# Substitutions at a nanobody's interface with a MobA-like protein

The target was a MobA-like NTP transferase domain-containing protein from Clostridium.

Target sequence: MKTSVIILAAGQGKRMGTVKQLLPWGDTTVLGQSITCYNDINIDKLIIVVGYKADLIKEIFSQYKITWAYNEDFAGDMASSFKKGFEKIDNDTEVLYLALGDTPAIKAETLQLMESVYDKNRYKIIIPMVNGRKGHPVLFSKDIFKDLEMVGRNYNLKDVIKNHDDEVYYLQVEDENIIYDIDTIEEYETLLRKNNL

Starting nanobody, numbered sequentially along the chain: QVKLEESGGGLVQAGRSLRLSCAASEHLSSFLSLGWFRQAPGKERESVAVIRFLQRDTSYADSVKGRFTISRDNAKKTLYLQMNSLKPEDTAVYYCAAGRVPLAEWASWGQGTQVTVSS

Predicted structure:
Amino acid sequence: MKTSVIILAAGQGKRMGTVKQLLPWGDTTVLGQSITCYNDINIDKLIIVVGYKADLIKEIFSQYKITWAYNEDFAGDMASSFKKGFEKIDNDTEVLYLALGDTPAIKAETLQLMESVYDKNRYKIIIPMVNGRKGHPVLFSKDIFKDLEMVGRNYNLKDVIKNHDDEVYYLQVEDENIIYDIDTIEEYETLLRKNNL
Amino acid sequence: QVKLEESGGGLVQAGRSLRLSCAASEHLSSFLSLGWFRQAPGKERESVAVIRFLQRDTSYADSVKGRFTISRDNAKKTLYLQMNSLKPEDTAVYYCAAGRVPLAEWASWGQGTQVTVSS
């Protein structure tokens, strides 16, 4: 089963010139940890969408096999970043994980559960949930890719999910980290404390 | 903190084989980089064999290509180095190393295991 991961990492995050994707996370970076959890599932291609400080990020991760996509319009619009990443998938891709580059604490067990559930039931869309809240990553089967191709200025990922609500499997997980991303220094520091870092 | 422990070193005659093992305290999949390094007496430490995230091709030092093979067993949390056709030049302390970050790619190191190849 040909599987790709798109990690959205184009957004700005800064204090004193620091790129949020490169903030420390123990002995790695926020982006580095956000990649690492995918070691525990079978993936064929990792696509990272960059924008703010793209050349710096690409240089730092240059030793790894990553397909880079560039979003020139990195004003925080998820749809535009997704579109750039989706253009990089292979034609024979069957499964797509859509992930955020600022969710470093997601447990590998969560991804293994999502993979297992898909292997058993082949749902069209899988969204992890914890405490009544939807999180990331989101799994899309190729059966939805035609609709994902329509994502753009007037049709976003939320619209795709809404229009297919009866085909979404909401997977209950214990991993609270699926809903925590990093948009501020306070959120980063809170997440470090929650993870004893 | 990750603990890495090498074993399997020893004295071996040239032309023979040896397999090194590195037991990790964490799953090997928690690292973006895994590798074996060596340091011969009076020489700088050098990489021997390296596995990186999603790379299918293992990176080997030219001096060991075709003779050494790195591999891993994720269930046993163990990294291996199979060393065939050993030469006296392979005499060194061999280190297992791992890391999660490109800027500090080799953050964790084992204590080392001595390999001595007699002629």
């Amino acid at each position: 089963m040909k599987t790709s991961v798109i990690i959205l990492a184009a957004g700005q995050g800064k204090r004193m010139g620091t790129v949020k994707q490169l903030l420390p996370w123990g002995d790695t970076t926020v982006l580095g940890q956000s990649i690492t959890c995918y070691n525990d599932i079978n993936i064929d291609k990792l696509i990272i969408v960059v924008g703010y400080k793209a050349d710096l990020i690409k240089e730092i991760f240059s030793q790894y096999k990553i397909t880079w996509a560039y979003n020139e319009d990195f004003a925080g619009d998820m749809a535009s970043s997704f579109k750039k990443g989706f253009e990089k998938i292979d034609n024979d891709t069957e499964v797509l994980y859509l992930a955020l580059g600022d969710t470093p604490a997601i447990k590998a067990e969560t991804l293994q559960l999502m993979e297992s559930v898909y292997d058993k039931n082949r749902y069209k869309i899988i969204i992890p949930m914890v405490n009544g809240r939807k999180g990331h990553p989101v799994l899309f089967s190729k059966d939805i890719f035609k609709d994902l191709e329509m994502v753009g200025r007037n049709y976003n990922l939320k619209d795709v999910i809404k229009n297919h609500d009866d085909e979404v499997y909401y997977l209950q997980v214990e991993d609270e980290n699926i809903i925590y991303d990093i948009d501020t220094i306070e959120e980063y520091e809170t997440l470090l404390r929650k993870n004893n870092l | 903190q990750v603990k890495l422990e090498e074993s399997g070193g020893g004295l071996v005659q040239a032309g023979r084989s040896l397999r090194l093992s590195c037991a990790a305290s964490e799953h090997l999949s928690s690292f973006l980089s895994l590798g074996w390094f060596r340091q011969a007496p009076g020489k700088e430490r050098e990489s021997v064999a390296v596995i990186r995230f999603l790379q299918r091709d293992t990176s080997y030092a030219d001096s060991v290509k075709g003779r050494f093979t790195i591999s891993r067993d994720n269930a046993k949390k163990t990294l291996y180095l199979q060393m065939n056709s050993l030469k006296p030049e392979d005499t060194a302390v061999y280190y297992c190393a791992a890391g999660r970050v490109p800027l500090a790619e080799w953050a964790s190191w084992g204590q080392g295991t001595q390999v001595t190849v007699s002629s």

All structures, and all gains or losses in binding, were computed rather than measured.

## CDR3 and the neighbouring loops

The first mutant combined S29N and R100N and was predicted to be neutral, so the starting design remained the baseline. In CDR1, Asn29 kept serine's hydrogen bonds to target Asn39 and Asp40 and added one to the Asn39 backbone. In CDR3, Asn100 rested against target Thr28 but lacked arginine's salt bridge to Asp27. A gain may have offset a loss, or neither may have mattered much.

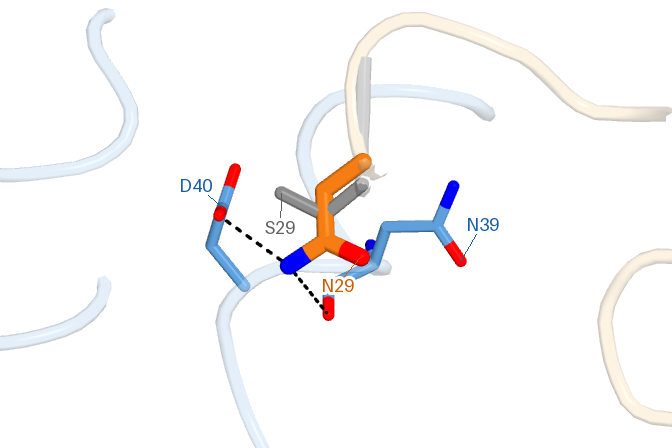
S29N beside target Asn39 and Asp40, with the old side chain gray, the new one orange and target residues blue. In every panel, a dashed line is a polar contact in that particular model; only those that persist from model to model count as bonds in the text.

R52S with P102L ranked far lower. Binder Arg52 had lain against target Gln63 and Tyr64, and binder Pro102 against Ile60, Phe61 and Tyr64. The mutant could not be placed reliably, so the shorter side chain at 52 and the loss of proline's rigidity were only possible causes.

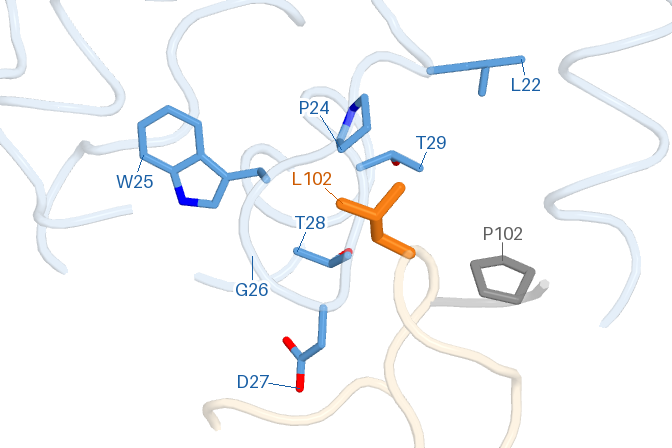
P102L, laid onto the baseline's pose, near target Asp27, Thr28 and Thr29.

With S30T and V101A, the modelled interaction became much stronger, and this mutant became the baseline. Binder residue 30 only grazed target Thr36, before and after. Binder Val101 had touched target Asp27 and Thr28, whereas alanine touched just Thr28. A smaller side chain may have fitted this polar loop more comfortably, although neither substitution was tested alone.

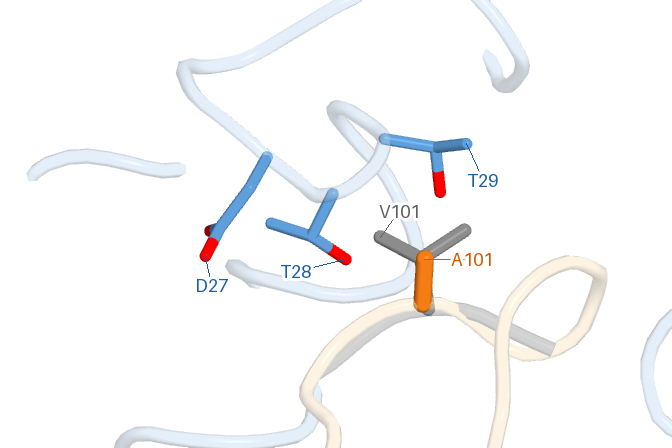
V101A beside target Asp27, Thr28 and Thr29.

## CDR1 at the target's Asn39 and Asp40

Pairing S29D with F53V gave a far poorer predicted binder, with no dependable pose. Binder Ser29 had hydrogen-bonded to target Asn39 and Asp40, while Phe53 in CDR2 had packed against target Ile35 and Leu46. Aspartate may have been repelled by Asp40, and valine offered less nonpolar surface than the ring.

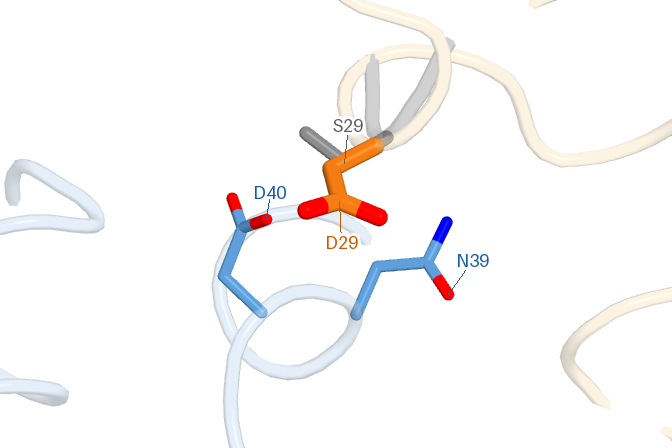
S29D, superimposed on the baseline's pose, with target Asn39 and Asp40.

S29E alone was predicted to be strongly deleterious. The nanobody again had no reliable placement, so an acidic residue here was enough to do the damage. Glutamate probably put a negative charge beside target Asp40, where serine had supplied a hydrogen bond.

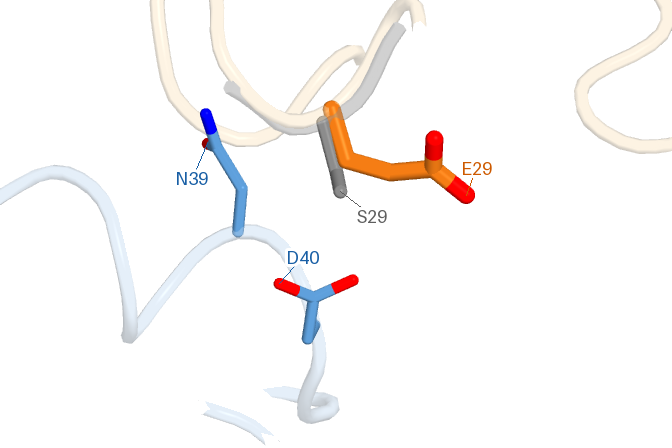
S29E with target Asn39 and Asp40.

## Packing across the three loops

F53I ranked far below the baseline. Phenylalanine had contacted target Ile35 and Leu46, but isoleucine met Tyr64 and Ile66 as the nanobody shifted. Being hydrophobic was evidently not enough, and the reach and flat shape of the ring may have helped set the pose.

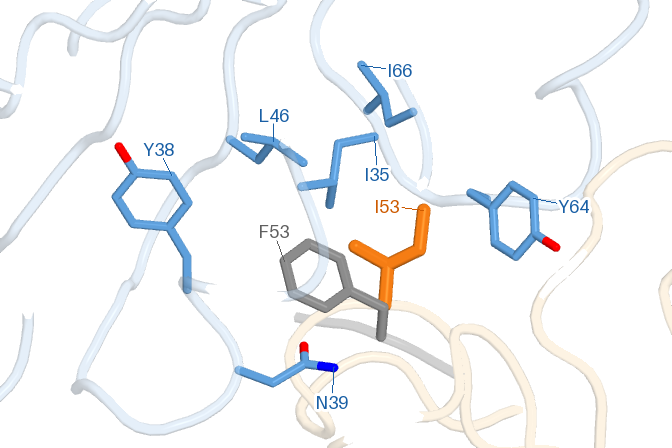
F53I among target Ile35, Leu46, Tyr64 and Ile66.

Together, L54I and P102N weakened the modelled interaction. Binder residue 54 moved from target Ile43 to Ile35, and its neighbour Phe53 lost target Leu46. Binder Asn102 hydrogen-bonded to the backbone of target Asp27, giving up proline's packing on Ile60 and Phe61 and its backbone bond to Gln63. New contacts, including binder Gln55 against target Asp44 and Lys45, apparently did not repay the lost nonpolar packing.

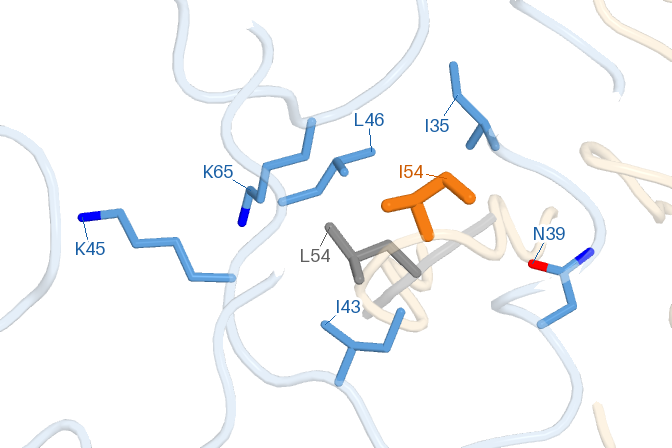
L54I near target Ile35, Ile43 and Leu46.

A101S made a better predicted binder and was carried forward as the baseline. Serine lay against target Thr28 as alanine had, while binder Pro102 and Leu103 both gained contact with target Thr29. No new hydrogen bond appeared, so the benefit may have come from CDR3 settling closer to the target's loop.

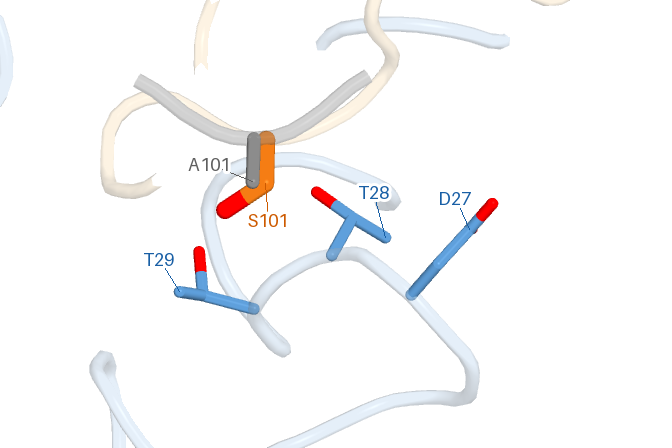
A101S next to target Asp27, Thr28 and Thr29.

The mutant carrying F53H and P102M ranked much lower. In the baseline, binder Phe53 had touched target Ile35, Asn39 and Leu46, and binder Pro102 had touched Thr29, Ile60 and Phe61. No trustworthy pose emerged, but a more polar ring and a flexible methionine could each have loosened these largely nonpolar patches.

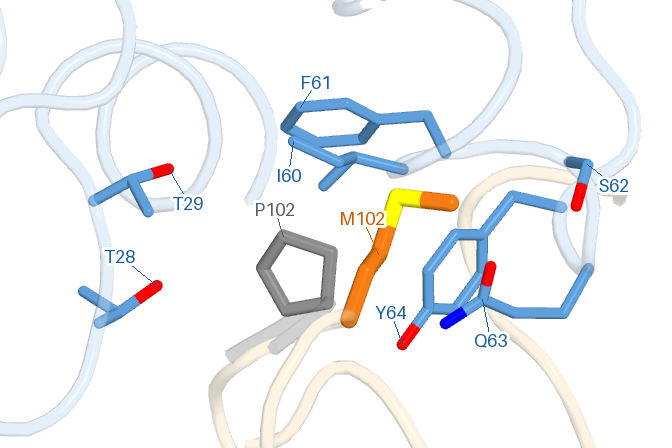
P102M with target Thr29, Ile60, Phe61 and Gln63.

F31L plus F53L left the modelled interaction far weaker. Binder residue 31 kept its hydrogen bond to target Asn39, which used the binder's backbone. Binder Leu53, however, only brushed Asn39 and no longer reached target Ile35 or Leu46, and binder Leu54 lost target Ile43. The contacts pointed to position 53, though Phe31 might also have supported its own loop.

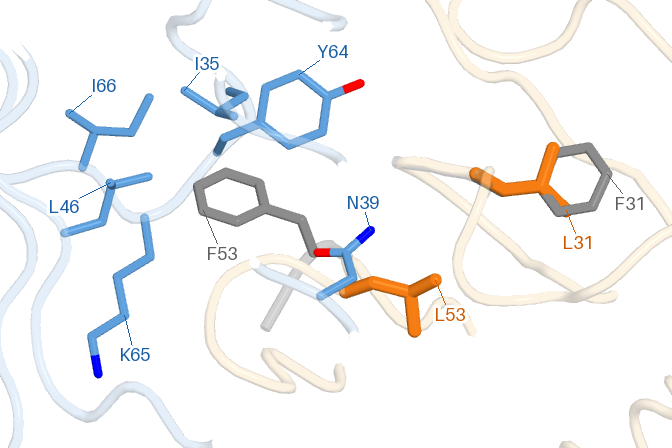
F53L and F31L with target Ile35, Asn39 and Leu46.

L32N and S101N were jointly predicted to be highly deleterious. Binder Leu32 had packed against target Thr36 and Tyr64, and asparagine hydrogen-bonded to both and to Asn39. Binder Asn101 kept target Thr28 and added a bond to the Asp27 backbone. Meanwhile binder Ser33, Phe53 and Leu103 lost their respective contacts with target Tyr64, Leu46 and Thr29. Polar groups must shed water to pair at an interface, so the added bonds may have returned too little to cover those losses.

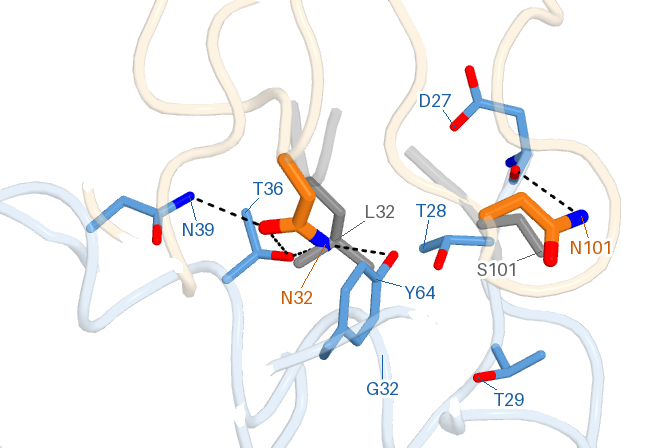
L32N and S101N among target Asp27, Thr28, Thr36, Asn39 and Tyr64.

## Charged residues and the rim

On its own, D57A produced a much poorer predicted binder. Both side chains made only glancing contact with target Lys65, so the contacts did not explain the result. Longer-range attraction to the lysine, or support for the shape of CDR2, may have been lost.

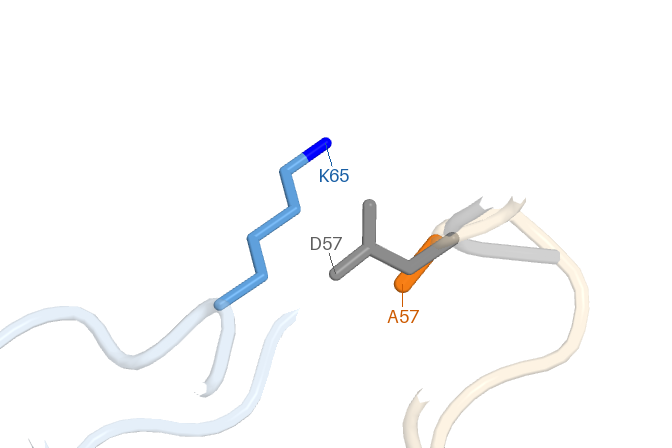
D57A near target Lys65.

Combining R100H with S101V dropped the design far down the ranking and left its pose uncertain. Binder Arg100 had formed a salt bridge with target Asp27, which a mostly uncharged histidine would struggle to replace. Valine also restored the starting bulk where serine had met target Thr28.

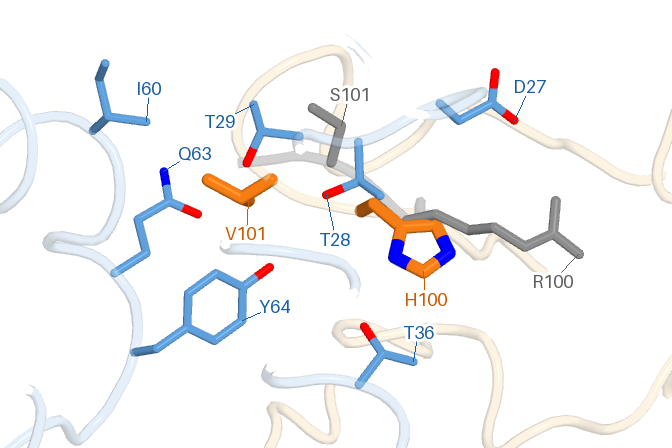
S101V and R100H with target Asp27, Thr28 and Thr29.

Q55F with S101V greatly weakened the modelled interaction. Binder Gln55 had skimmed target Asn39, and phenylalanine found no lasting partner. Binder Val101 touched target Asp27 as well as Thr28, while binder Leu103 lost target Thr29. This fitted a preference for a small residue at 101, although the unpartnered ring could have contributed.

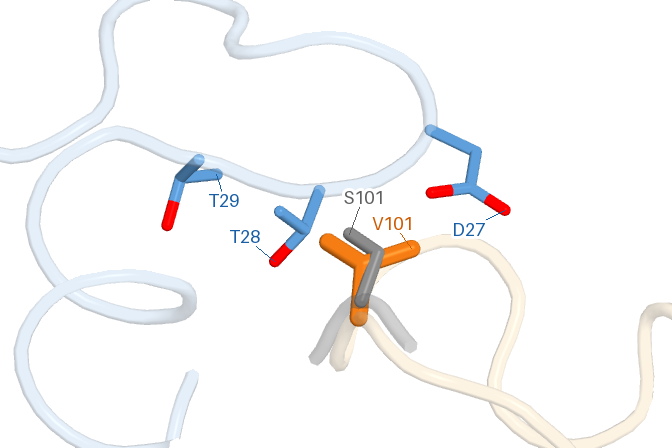
S101V beside target Asp27, Thr28 and Thr29.

The single substitution E105Y ranked far lower. Glutamate had scarcely reached target Gln63 and Tyr64, whereas tyrosine packed against both and hydrogen-bonded to the Ile60 backbone. However, the hydrogen bonds from binder Ser33 to target Tyr64 and from binder Pro102 to target Gln63 disappeared. The large ring seemed to gain its contacts at its neighbours' expense.

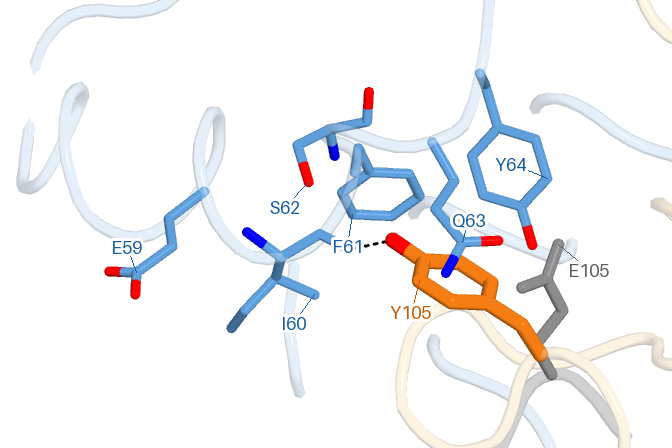
E105Y near target Ile60, Gln63 and Tyr64.

Introducing R100Y and L103Y was predicted to be severely deleterious, and no convincing pose was found. The mutant lacked the positive charge that had paired with target Asp27. It also put a bulky ring where leucine had fitted against target Thr29 and Ile60, which may have crowded the loop.

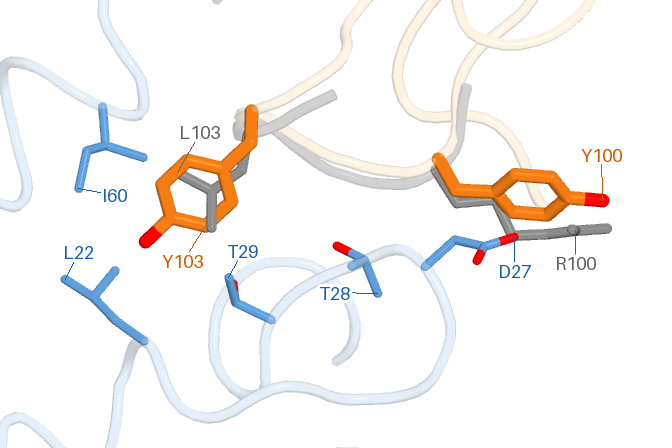
R100Y and L103Y with target Asp27, Thr29 and Ile60.

## Around the target's Asn39 to Leu46 stretch

F53S with P102T was a far poorer predicted binder. Binder Ser53 lost the ring's packing on target Ile35 and Leu46 and hardly reached Asn39. Binder Thr102 retained target Ile60 and Phe61 but not Thr29 or the bond to Gln63, and its neighbours Ser101 and Leu103 came away from target Thr28 and Thr29. With both patches disturbed, neither substitution could be singled out.

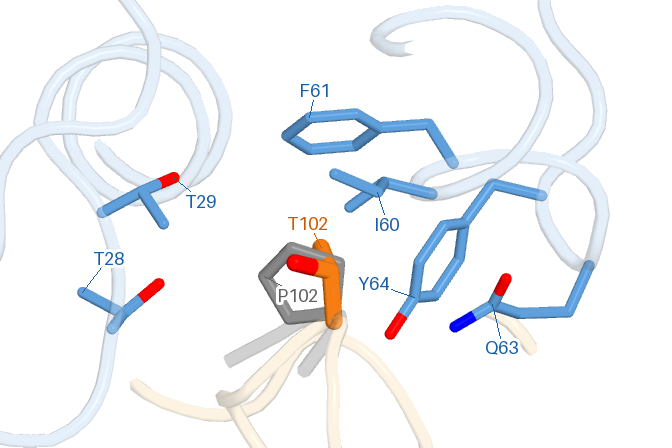
P102T among target Thr29, Ile60, Phe61 and Gln63.

With S29P and R56I, the modelled interaction became much weaker and the nanobody's position was unresolved. Proline lacked the hydroxyl and backbone NH that binder Ser29 could offer to target Asp40 and Asn39. Isoleucine's side chain could reproduce neither the salt bridge from binder Arg56 to target Asp44 nor its hydrogen bond to the Ile43 backbone. Either loss might have been responsible.

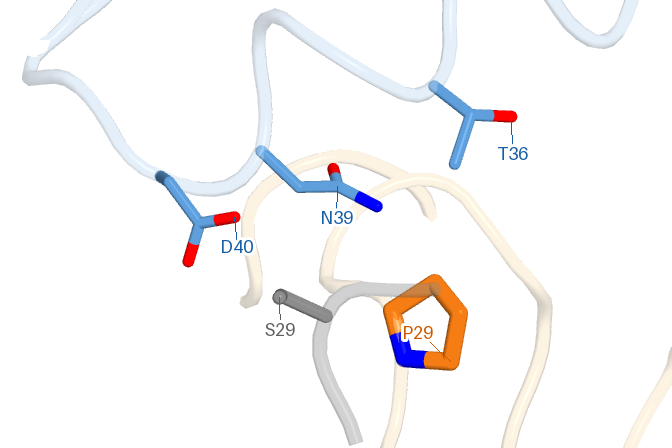
S29P, overlaid on the baseline's pose, near target Thr36, Asn39 and Asp40.

## The whole interface

The best design carried S30T and V101S, the latter reached by way of alanine. It ranked far above the starting nanobody, and its interface was predicted with confidence.

Final sequence: QVKLEESGGGLVQAGRSLRLSCAASEHLSTFLSLGWFRQAPGKERESVAVIRFLQRDTSYADSVKGRFTISRDNAKKTLYLQMNSLKPEDTAVYYCAAGRSPLAEWASWGQGTQVTVSS

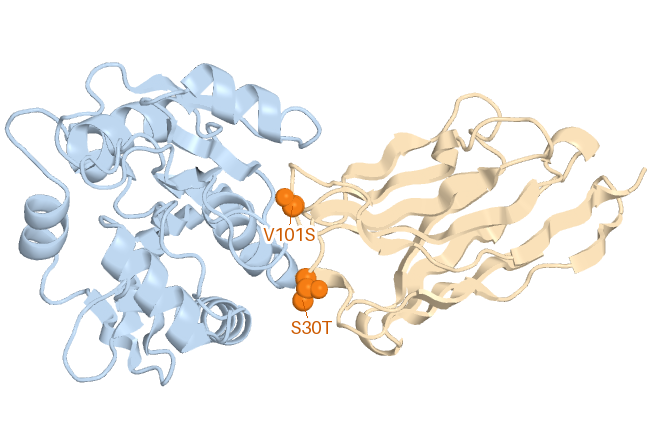
The final complex, with the target pale blue, the binder pale orange and the side chains that differ from the start as orange spheres.

The predictions favored a binder that covered the target's nonpolar patches with well-matched shapes: Phe53 against target Ile35 and Leu46, Leu54 against target Ile43, and Pro102 and Leu103 around target Thr29, Ile60 and Phe61. The case for phenylalanine was the clearest, since the other positions were only changed in pairs. At binder position 101, facing target Thr28, a small residue was favored, with serine ahead of alanine.

Around this packing, the favored design kept a small, neutral hydrogen-bonding residue at 29 for target Asn39 and Asp40, and binder Leu32, Ser33 and Arg52 around target Tyr64. Binder Arg56 and Arg100 paired with target Asp44 and Asp27, although one mutant gave up the Asp27 bridge at no net predicted cost.

The predictions argued against an acidic residue at binder position 29, aliphatic or polar replacements at 53, and added bulk at 101 or 105. They also favored keeping binder Asp57 despite its slight contact, and preserving the existing fit over adding hydrogen bonds that disturbed it.